User: The target is a DUF2867 domain-containing protein from Arcobacteraceae.

Target sequence: MKGICLSSIIYDSKVLEYIDRVDYTDSFETKVSSGETIKELYLELVNSKSKTTDFLMYIRNKIMSIFGVKTVDKNINDDFTVGSKIGLFKIYYISDTEIIAGEKDWHLDFCVSFFKKDDKVMLSTIVKYNNGFGKIYMNIIKPFHKLLVKNSLKKLNK

Starting binder: QLSPAETLAIQIAPMREVYAEIKKLEKELEEDPDNEEIKEEIQDLIDLLADLYYGYQQTVKNAN

Backbone model:
Amino acid sequence: MKGICLSSIIYDSKVLEYIDRVDYTDSFETKVSSGETIKELYLELVNSKSKTTDFLMYIRNKIMSIFGVKTVDKNINDDFTVGSKIGLFKIYYISDTEIIAGEKDWHLDFCVSFFKKDDKVMLSTIVKYNNGFGKIYMNIIKPFHKLLVKNSLKKLNK
Amino acid sequence: QLSPAETLAIQIAPMREVYAEIKKLEKELEEDPDNEEIKEEIQDLIDLLADLYYGYQQTVKNAN
């Protein structure tokens, strides 16, 4: 999967209503079953398990601890209301075509956009650096982030 | 603000962890050599290690 330019996502996505500056972005997409709803697909995404995913989360949490960033536990629930945490992140927006979730922290803010169109889903990540510390942190964590997203989307692929 | 030396230290520890995980998986593969899932995991971690090493090299280069 290639990185996708943000302009395609912006035209249909509401994600920029929830984060006001784009310092980093990436997008990954995969083909999915046409019969599943966005909520069903999102639950599959956040509940994916593998040995590699567990290892990557361990390393990510260790790096976060060094930077003084709170680690988060994965929540397994199906309460799709704004403000609830499903998986790692707080839900900001939900519709039949898009779920937006994210976290704000002293070093950076980020949003993810999970967008369903036709038989594809696209997971986009948008990051705003709040300081130079956040920029350094993101550059270190970026390869782990990309692999985590790709592995999670692989579980959805049909 | 992080110094270059602090940044390099933070970058090195994850690379050592990824390398160790690759070696662990290689031993598991020796005992289950037809396991395609393990082969894919190893390749993913090798690619990750290369990306981390590239980032480390850029930090060293920019510290001059």

Model: All structures here are computed rather than measured, as is every verdict on whether a change strengthens, weakens or maintains binding.

User: What does Asp51Glu do in the binder's second helix?

Model: Predicted affinity increases. Both side chains rest against target Pro143, but glutamate also forms a salt bridge with target Lys146, probably because its extra methylene lets the charge reach. This mutant becomes the reference.

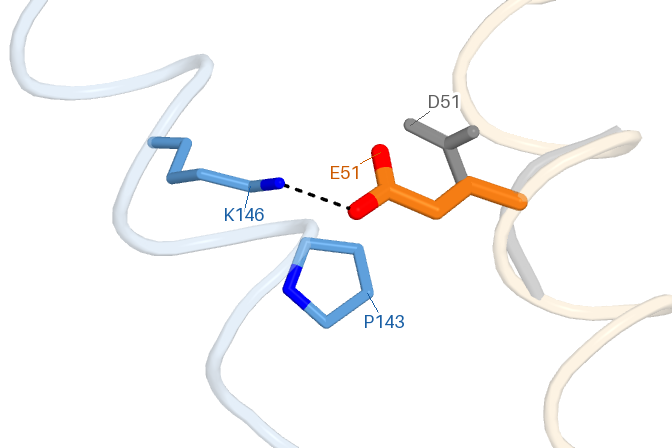
Asp51Glu near target Pro143 and Lys146, with the old side chain gray, the new one orange and target residues blue. In every panel, a dashed line is a polar contact in that particular model; the text follows the consensus of the predictions, so the two can differ.

User: And Glu51Leu at the same position?

Model: Predicted binding is greatly reduced. Leucine keeps the contact with target Pro143 but cannot pair with target Lys146, which suggests that charge matters more here than hydrophobic surface. Glu51 stays.

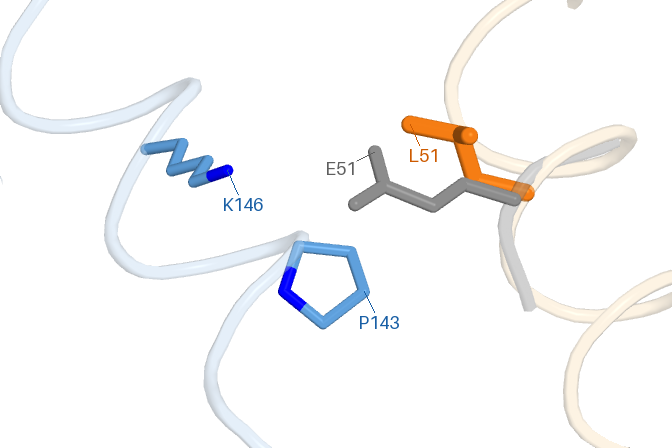
Glu51Leu with target Pro143 and Lys146.

User: What about Glu40Asp, earlier in that helix?

Model: Predicted binding is essentially unchanged. Glutamate forms a salt bridge with target Lys154, whereas the shorter aspartate only grazes it, so this pairing seems dispensable. The reference keeps Glu40.

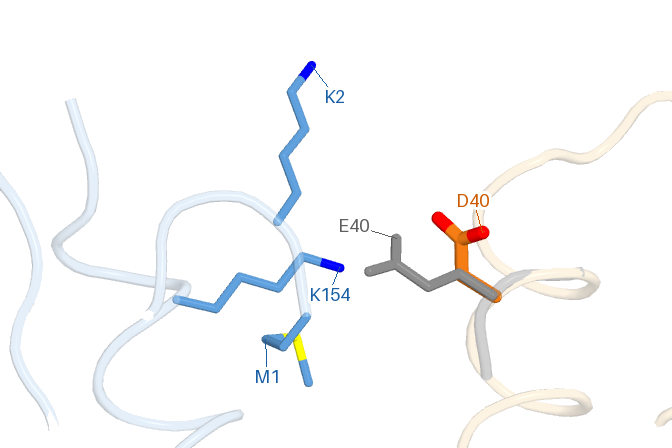
Glu40Asp with target Met1, Lys2 and Lys154.

User: How does a mutant with Leu2Ile and Glu41Ile fare?

Model: It is expected to be a much weaker binder and is set aside. In the binder's N-terminal loop, Leu2 lies against target Phe67, Phe133 and Ile136, and the beta-branched isoleucine misses Ile136. In the second helix, Ile41 loses most of Glu41's contact with target Thr52. Either loss could be responsible.

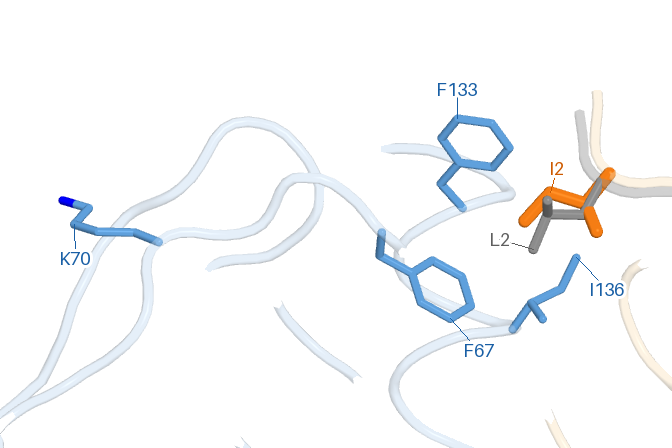
Leu2Ile with target Phe67, Lys70, Phe133 and Ile136.

User: What happens with Glu17Ala and Glu21Ser in the first helix, plus Glu40Lys?

Model: Predicted affinity decreases, and the reference stands. Glu17 had touched target Ile59 and paired with Lys62, Glu21 had leaned on target Phe55, and Glu40 had paired with target Lys154. None of the replacements holds a lasting contact, and the binder sits differently, so no single cause stands out.

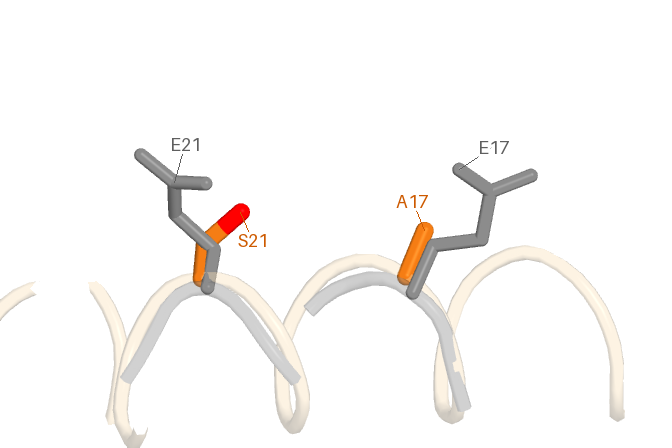
Glu17Ala and Glu21Ser, with the old binder laid onto the new pose and no target residue near enough to draw.

User: Suppose Glu17Ala comes with Glu6Thr and Glu51Asp instead?

Model: The calculation disfavors that mutant, so it is dropped. Position 6, in the first helix, makes no lasting contact either way. Ala17 touches target Phe55 instead of Ile59 and Lys62, while Asp51 gives up the salt bridge to target Lys146. That reversal of the earlier gain probably contributes.

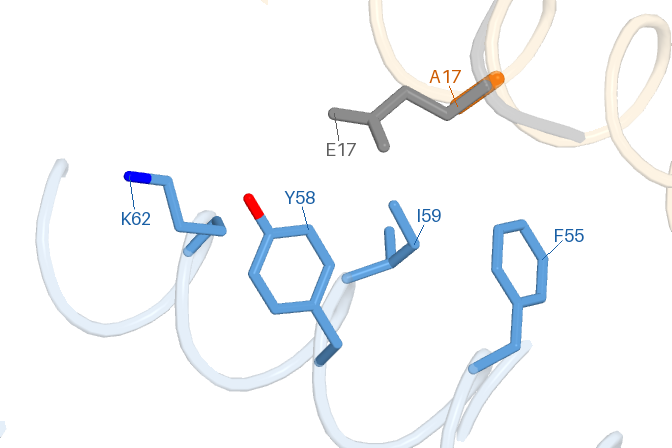
Glu17Ala with target Phe55, Tyr58, Ile59 and Lys62.

User: And Glu6Gln, Pro14Met and Glu17Met, all in the first helix?

Model: Predicted binding is reduced, and none is kept. Gln6 stays off the target. Met14 retains proline's contacts with target Ile63 and Phe144 and adds Ile140, while Met17 lies against target Tyr58 and Ile59 without the Lys62 salt bridge. Elsewhere, binder Leu2 loses target Ile136 and binder Gln11 loses target Ile140, so the flexible methionines may gain contacts at their neighbors' expense.

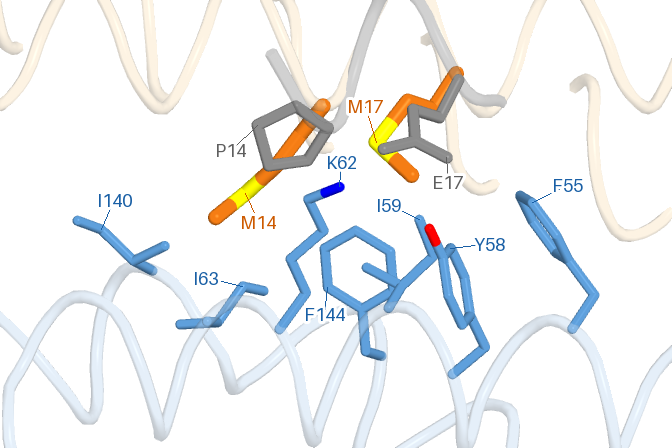
Glu17Met and Pro14Met with target Phe55, Tyr58, Ile59, Lys62, Ile63, Ile140 and Phe144.

User: What is the effect of Thr7Ala with Glu21Gly in that helix?

Model: Predicted affinity decreases sharply, leaving the reference as it is. Ala7 loses threonine's light touch on target Ile136 and Ile140. Gly21 hardly meets target Phe55, and binder Val18 loses that ring too. Uncovering Phe55 is a plausible cause, and glycine may also destabilize the helix.

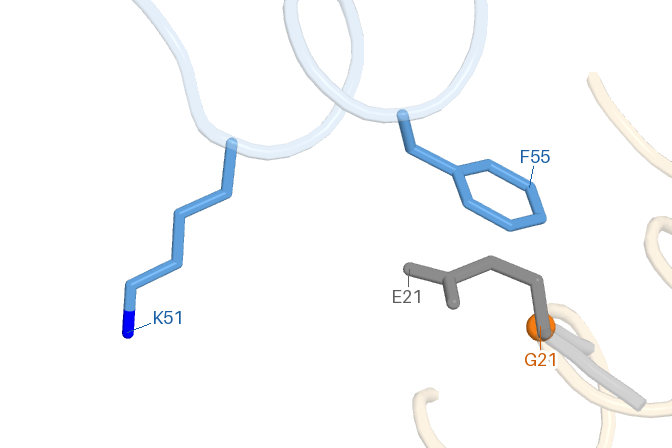
Glu21Gly with target Lys51 and Phe55.

User: What about Ile10Val in the first helix, together with Glu40Ile?

Model: Predicted binding stays about level, so the reference is retained. The binder shifts, and Val10 loses isoleucine's contacts with target Ile66, Phe67 and Ile140. Ile40 only brushes target Thr53, with no bridge to Lys154. The contacts do not explain why these losses cost so little.

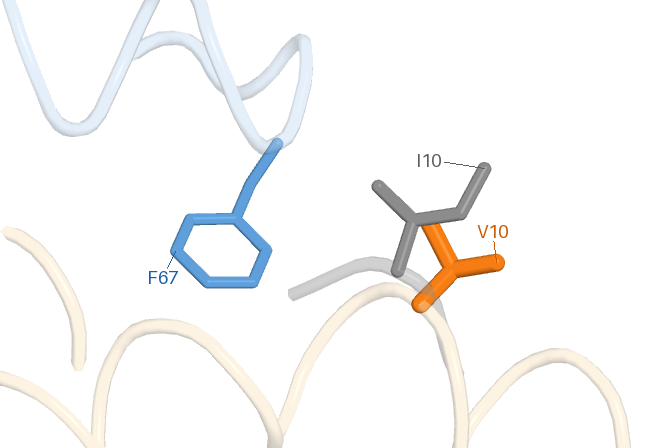
Ile10Val with target Phe67, the old binder laid onto the new pose.

User: And Ile10Val paired with Glu51Ile?

Model: This mutant is strongly disfavored by the calculation and goes no further. Val10 reaches target Ile66 and Phe67 but not Ile140. Ile51 touches target Pro143 with no salt bridge to Lys146. The resemblance to Glu51Leu points toward position 51, although the valine may contribute.

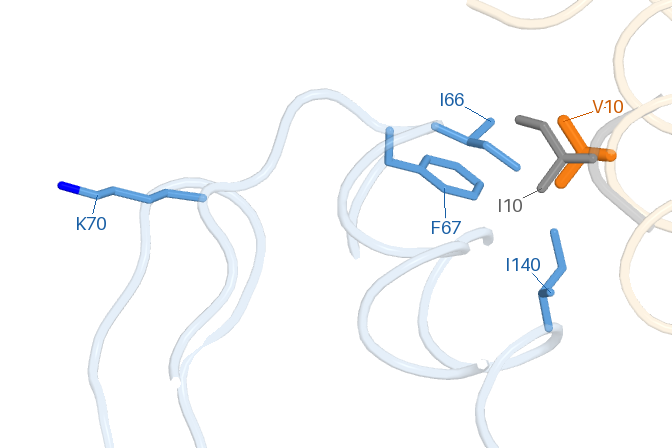
Ile10Val with target Ile66, Phe67, Lys70 and Ile140.

User: How about Glu28Asp in the first helix and Leu48Lys in the second?

Model: A weaker binder is expected, and neither substitution is adopted. Asp28 lacks glutamate's salt bridge to target Lys51. Leu48 had nestled against target Pro143, Phe144 and Leu147, whereas lysine leaves that patch and the binder repositions. A charge probably suits such a nonpolar surface poorly.

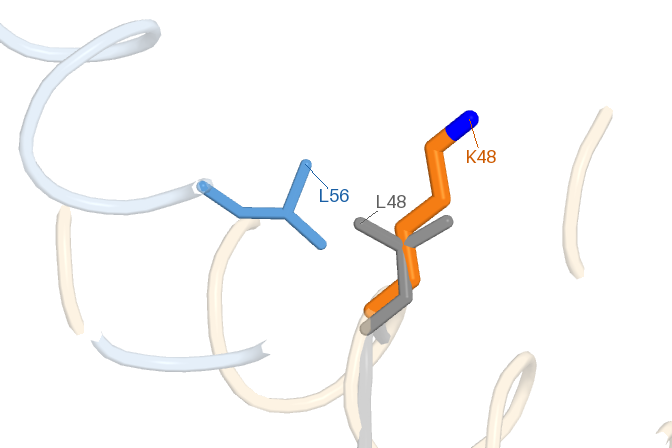
Leu48Lys with target Leu56, the old binder laid onto the new pose.

User: What do Leu2Met and, in the second helix, Ile38Leu do?

Model: Predicted binding is improved, and this mutant becomes the reference. Met2 keeps leucine's contacts with target Phe67, Phe133 and Ile136, while position 38 has no lasting contact before or after. Binder Glu41 gains a hydrogen bond to target Thr52. Methionine may fit the aromatic patch better, or leucine may steady the helix, but their effects cannot be separated.

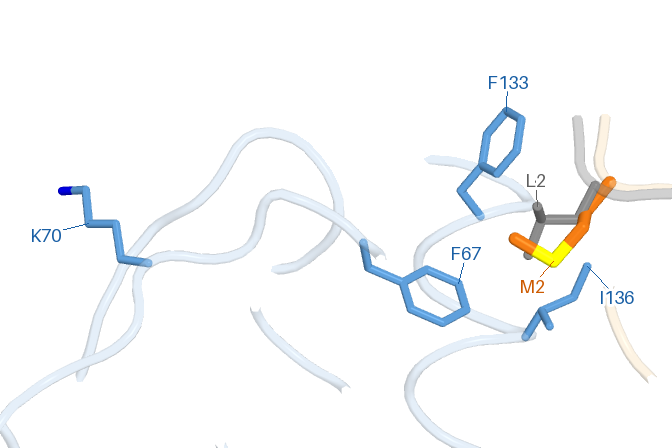
Leu2Met with target Phe67, Lys70, Phe133 and Ile136.

User: Next door, what does Gln1His do?

Model: Predicted affinity decreases, so Gln1 stays. Glutamine skims target Gly132, Phe133 and Ile136, while histidine skims only Phe133. Such faint contacts offer little explanation.

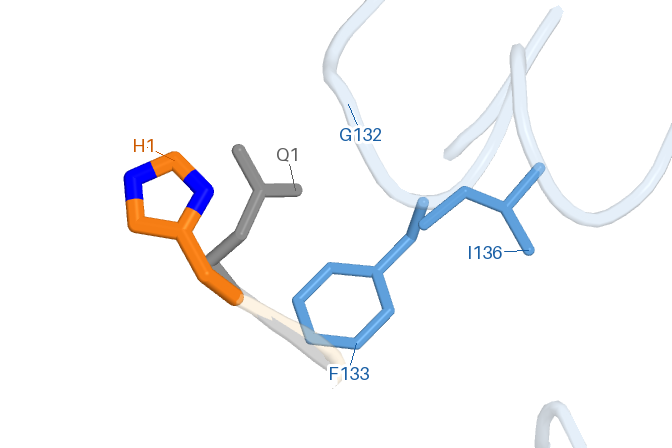
Gln1His with target Gly132, Phe133 and Ile136.

User: And Pro14Asn by itself?

Model: The calculation disfavors it, and the reference keeps proline. Pro14 sits against target Ile63 and Phe144, whereas asparagine only grazes target Ile63 and Phe67 in a rearranged complex. In this sequence, the polar side chain seems not to hold the same seat.

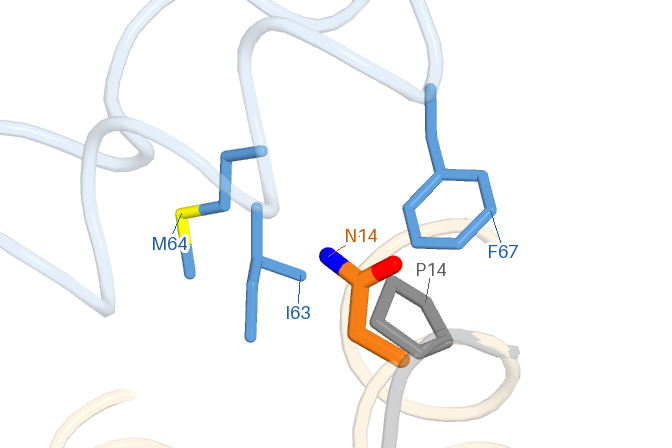
Pro14Asn with target Ile63, Met64 and Phe67, the old binder laid onto the new pose.

User: What happens with Met2Phe, Pro14Tyr and Glu21Leu?

Model: Predicted binding is much reduced, and all are discarded. Phe2 meets target Ile66 and Phe67 but leaves Phe133 and Ile136. Tyr14 lies along target Ile59, Lys62, Ile63 and Ile66, abandoning Phe144, while Leu21 keeps target Phe55. Binder Gln11, Glu41 and Leu45 also lose their links to target Ile140, Thr52 and Phe55, respectively. The bulky rings may disturb the wider fit.

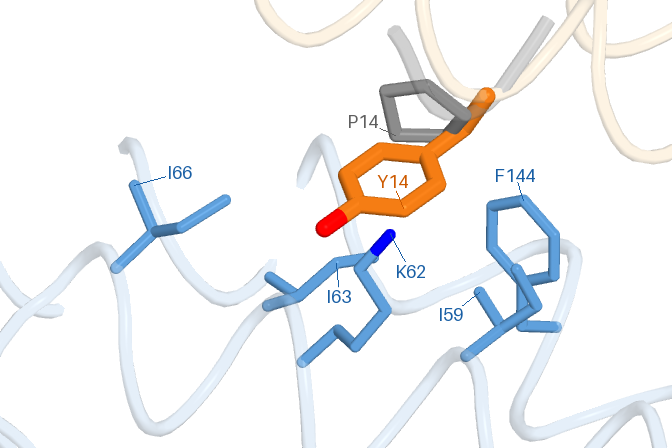
Pro14Tyr with target Ile59, Lys62, Ile63, Ile66 and Phe144.

User: What about Glu28Phe, with Leu45Glu and Leu48Val in the second helix?

Model: Predicted affinity drops steeply, so the reference holds. The binder settles differently, with none of the new side chains engaged. Glu28 had only brushed target Lys51 in this reference, but Leu45 had covered target Phe55, and Leu48 target Pro143, Phe144 and Leu147. Making one leucine charged and shortening the other probably undermines the hydrophobic center of the interface.

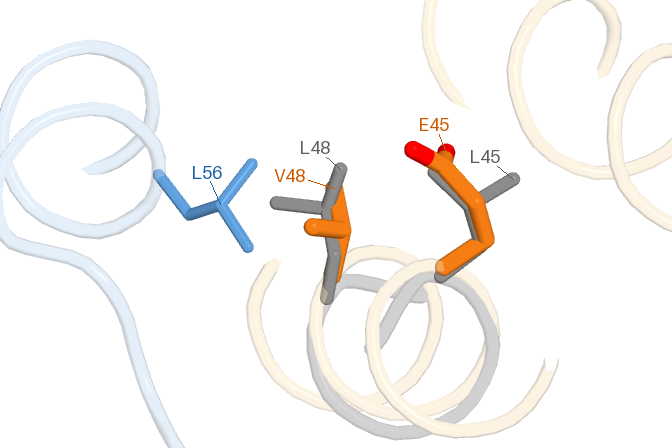
Leu48Val and Leu45Glu with target Leu56, the old binder laid onto the new pose.

User: And Pro14Asn combined with Glu17Leu and, in the second helix, Ile46Lys?

Model: This mutant is expected to be a stronger binder and becomes the reference. Asn14 now keeps proline's contacts with target Ile63 and Phe144. Leu17 retains target Ile59 but gives up Phe55 and the Lys62 salt bridge, and position 46 stays off the target. Binder Gln11 loses target Ile140, and binder Glu41 its hydrogen bond to target Thr52. These losses do not explain the gain. Since asparagine alone is disfavored, the benefit presumably depends on one or both accompanying substitutions.

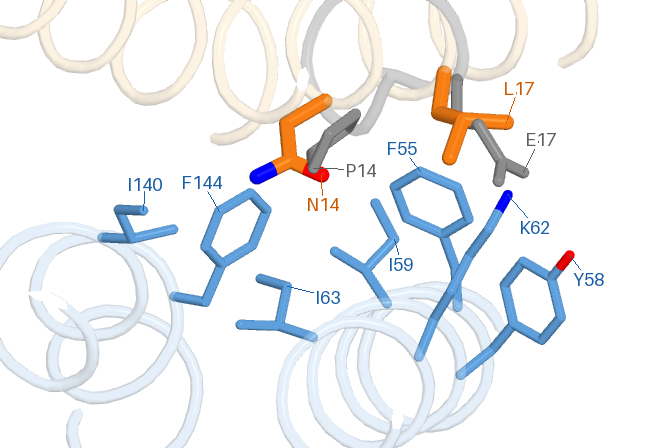
Pro14Asn and Glu17Leu with target Phe55, Tyr58, Ile59, Lys62, Ile63, Ile140 and Phe144.

User: What does Asn35Asp do in the loop between the binder's helices?

Model: Predicted binding is about the same, and Asn35 stays. Asparagine has no lasting contact, while aspartate forms a salt bridge with target Lys51. Binder Glu28 loses its own bridge to that lysine, so the exchange may cancel out. Binder Leu17 gains target Phe55, and binder Glu41 touches target Lys51 and hydrogen-bonds to its backbone, without evident benefit.

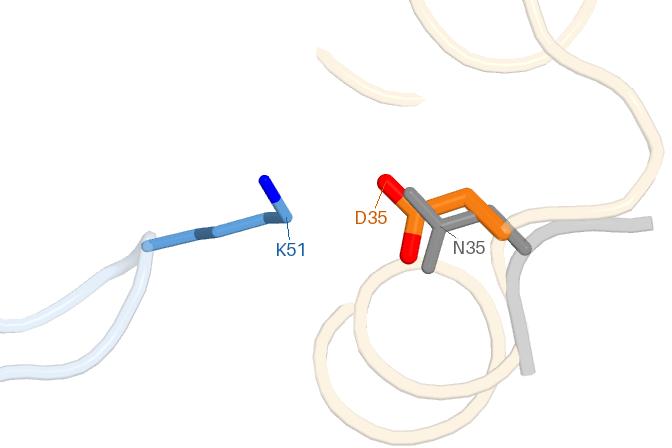
Asn35Asp with target Lys51.

User: And Asn35Asp with Gln1His and, in the first helix, Ala9Lys?

Model: The calculation has no clear preference, so the reference remains. His1 loses glutamine's faint contacts, position 9 stays off the target, and Asp35 again takes target Lys51 from binder Glu28. Binder Leu17 replaces Leu45 against target Phe55, binder Leu38 meets target Lys51, and binder Glu41 hydrogen-bonds to target Ser50. These gains may offset the losses.

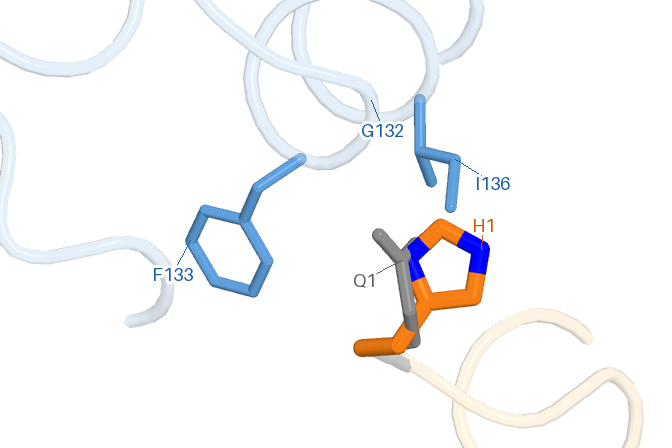
Gln1His with target Gly132, Phe133 and Ile136.

User: Which design is best overall?

Model: The one carrying Leu2Met, Pro14Asn, Glu17Leu, Ile38Leu, Ile46Lys and Asp51Glu. It is expected to bind much more strongly than the starting design, and its interface is predicted with confidence.

Final binder: QMSPAETLAIQIANMRLVYAEIKKLEKELEEDPDNEELKEEIQDLKDLLAELYYGYQQTVKNAN

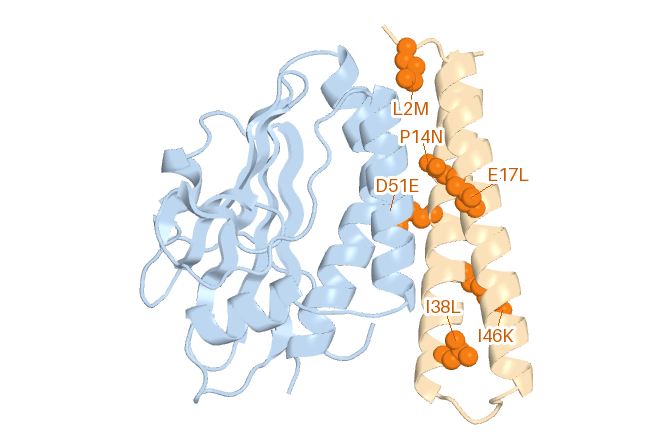
The final complex, with the target pale blue, the binder pale orange and side chains that differ from the start as orange spheres.

User: What does this target want from a binder?

Model: The predictions favor nonpolar cover for its hydrophobic helical face, with acidic side chains around the edge. Binder Val18, Leu45, Leu48 and Leu52 cover the patch formed by target Phe55, Pro143, Phe144 and Leu147, helped by the stem of binder Glu21 against Phe55. Binder Met2, Thr7 and Ile10 extend that cover over target Phe67, Phe133, Ile136 and Ile140. Binder Asn14, against target Ile63 and Phe144, and Leu17, against target Ile59, are favored as a set with Lys46.

The clearest single preference is glutamate at binder position 51, long enough to pair with target Lys146. Binder Glu28, Glu37 and Glu40 pair with target Lys51, Lys155 and Lys154, respectively, though the last bridge appears optional.

The predictions argue against a hydrophobic residue at binder position 51 and, in this scaffold, against Asn14 on its own. With less certainty, because the substitutions come in groups, they also disfavor charges at binder positions 45 and 48, valine at 48, glycine at 21, isoleucine at 2 and bulky aromatic rings at 2 and 14.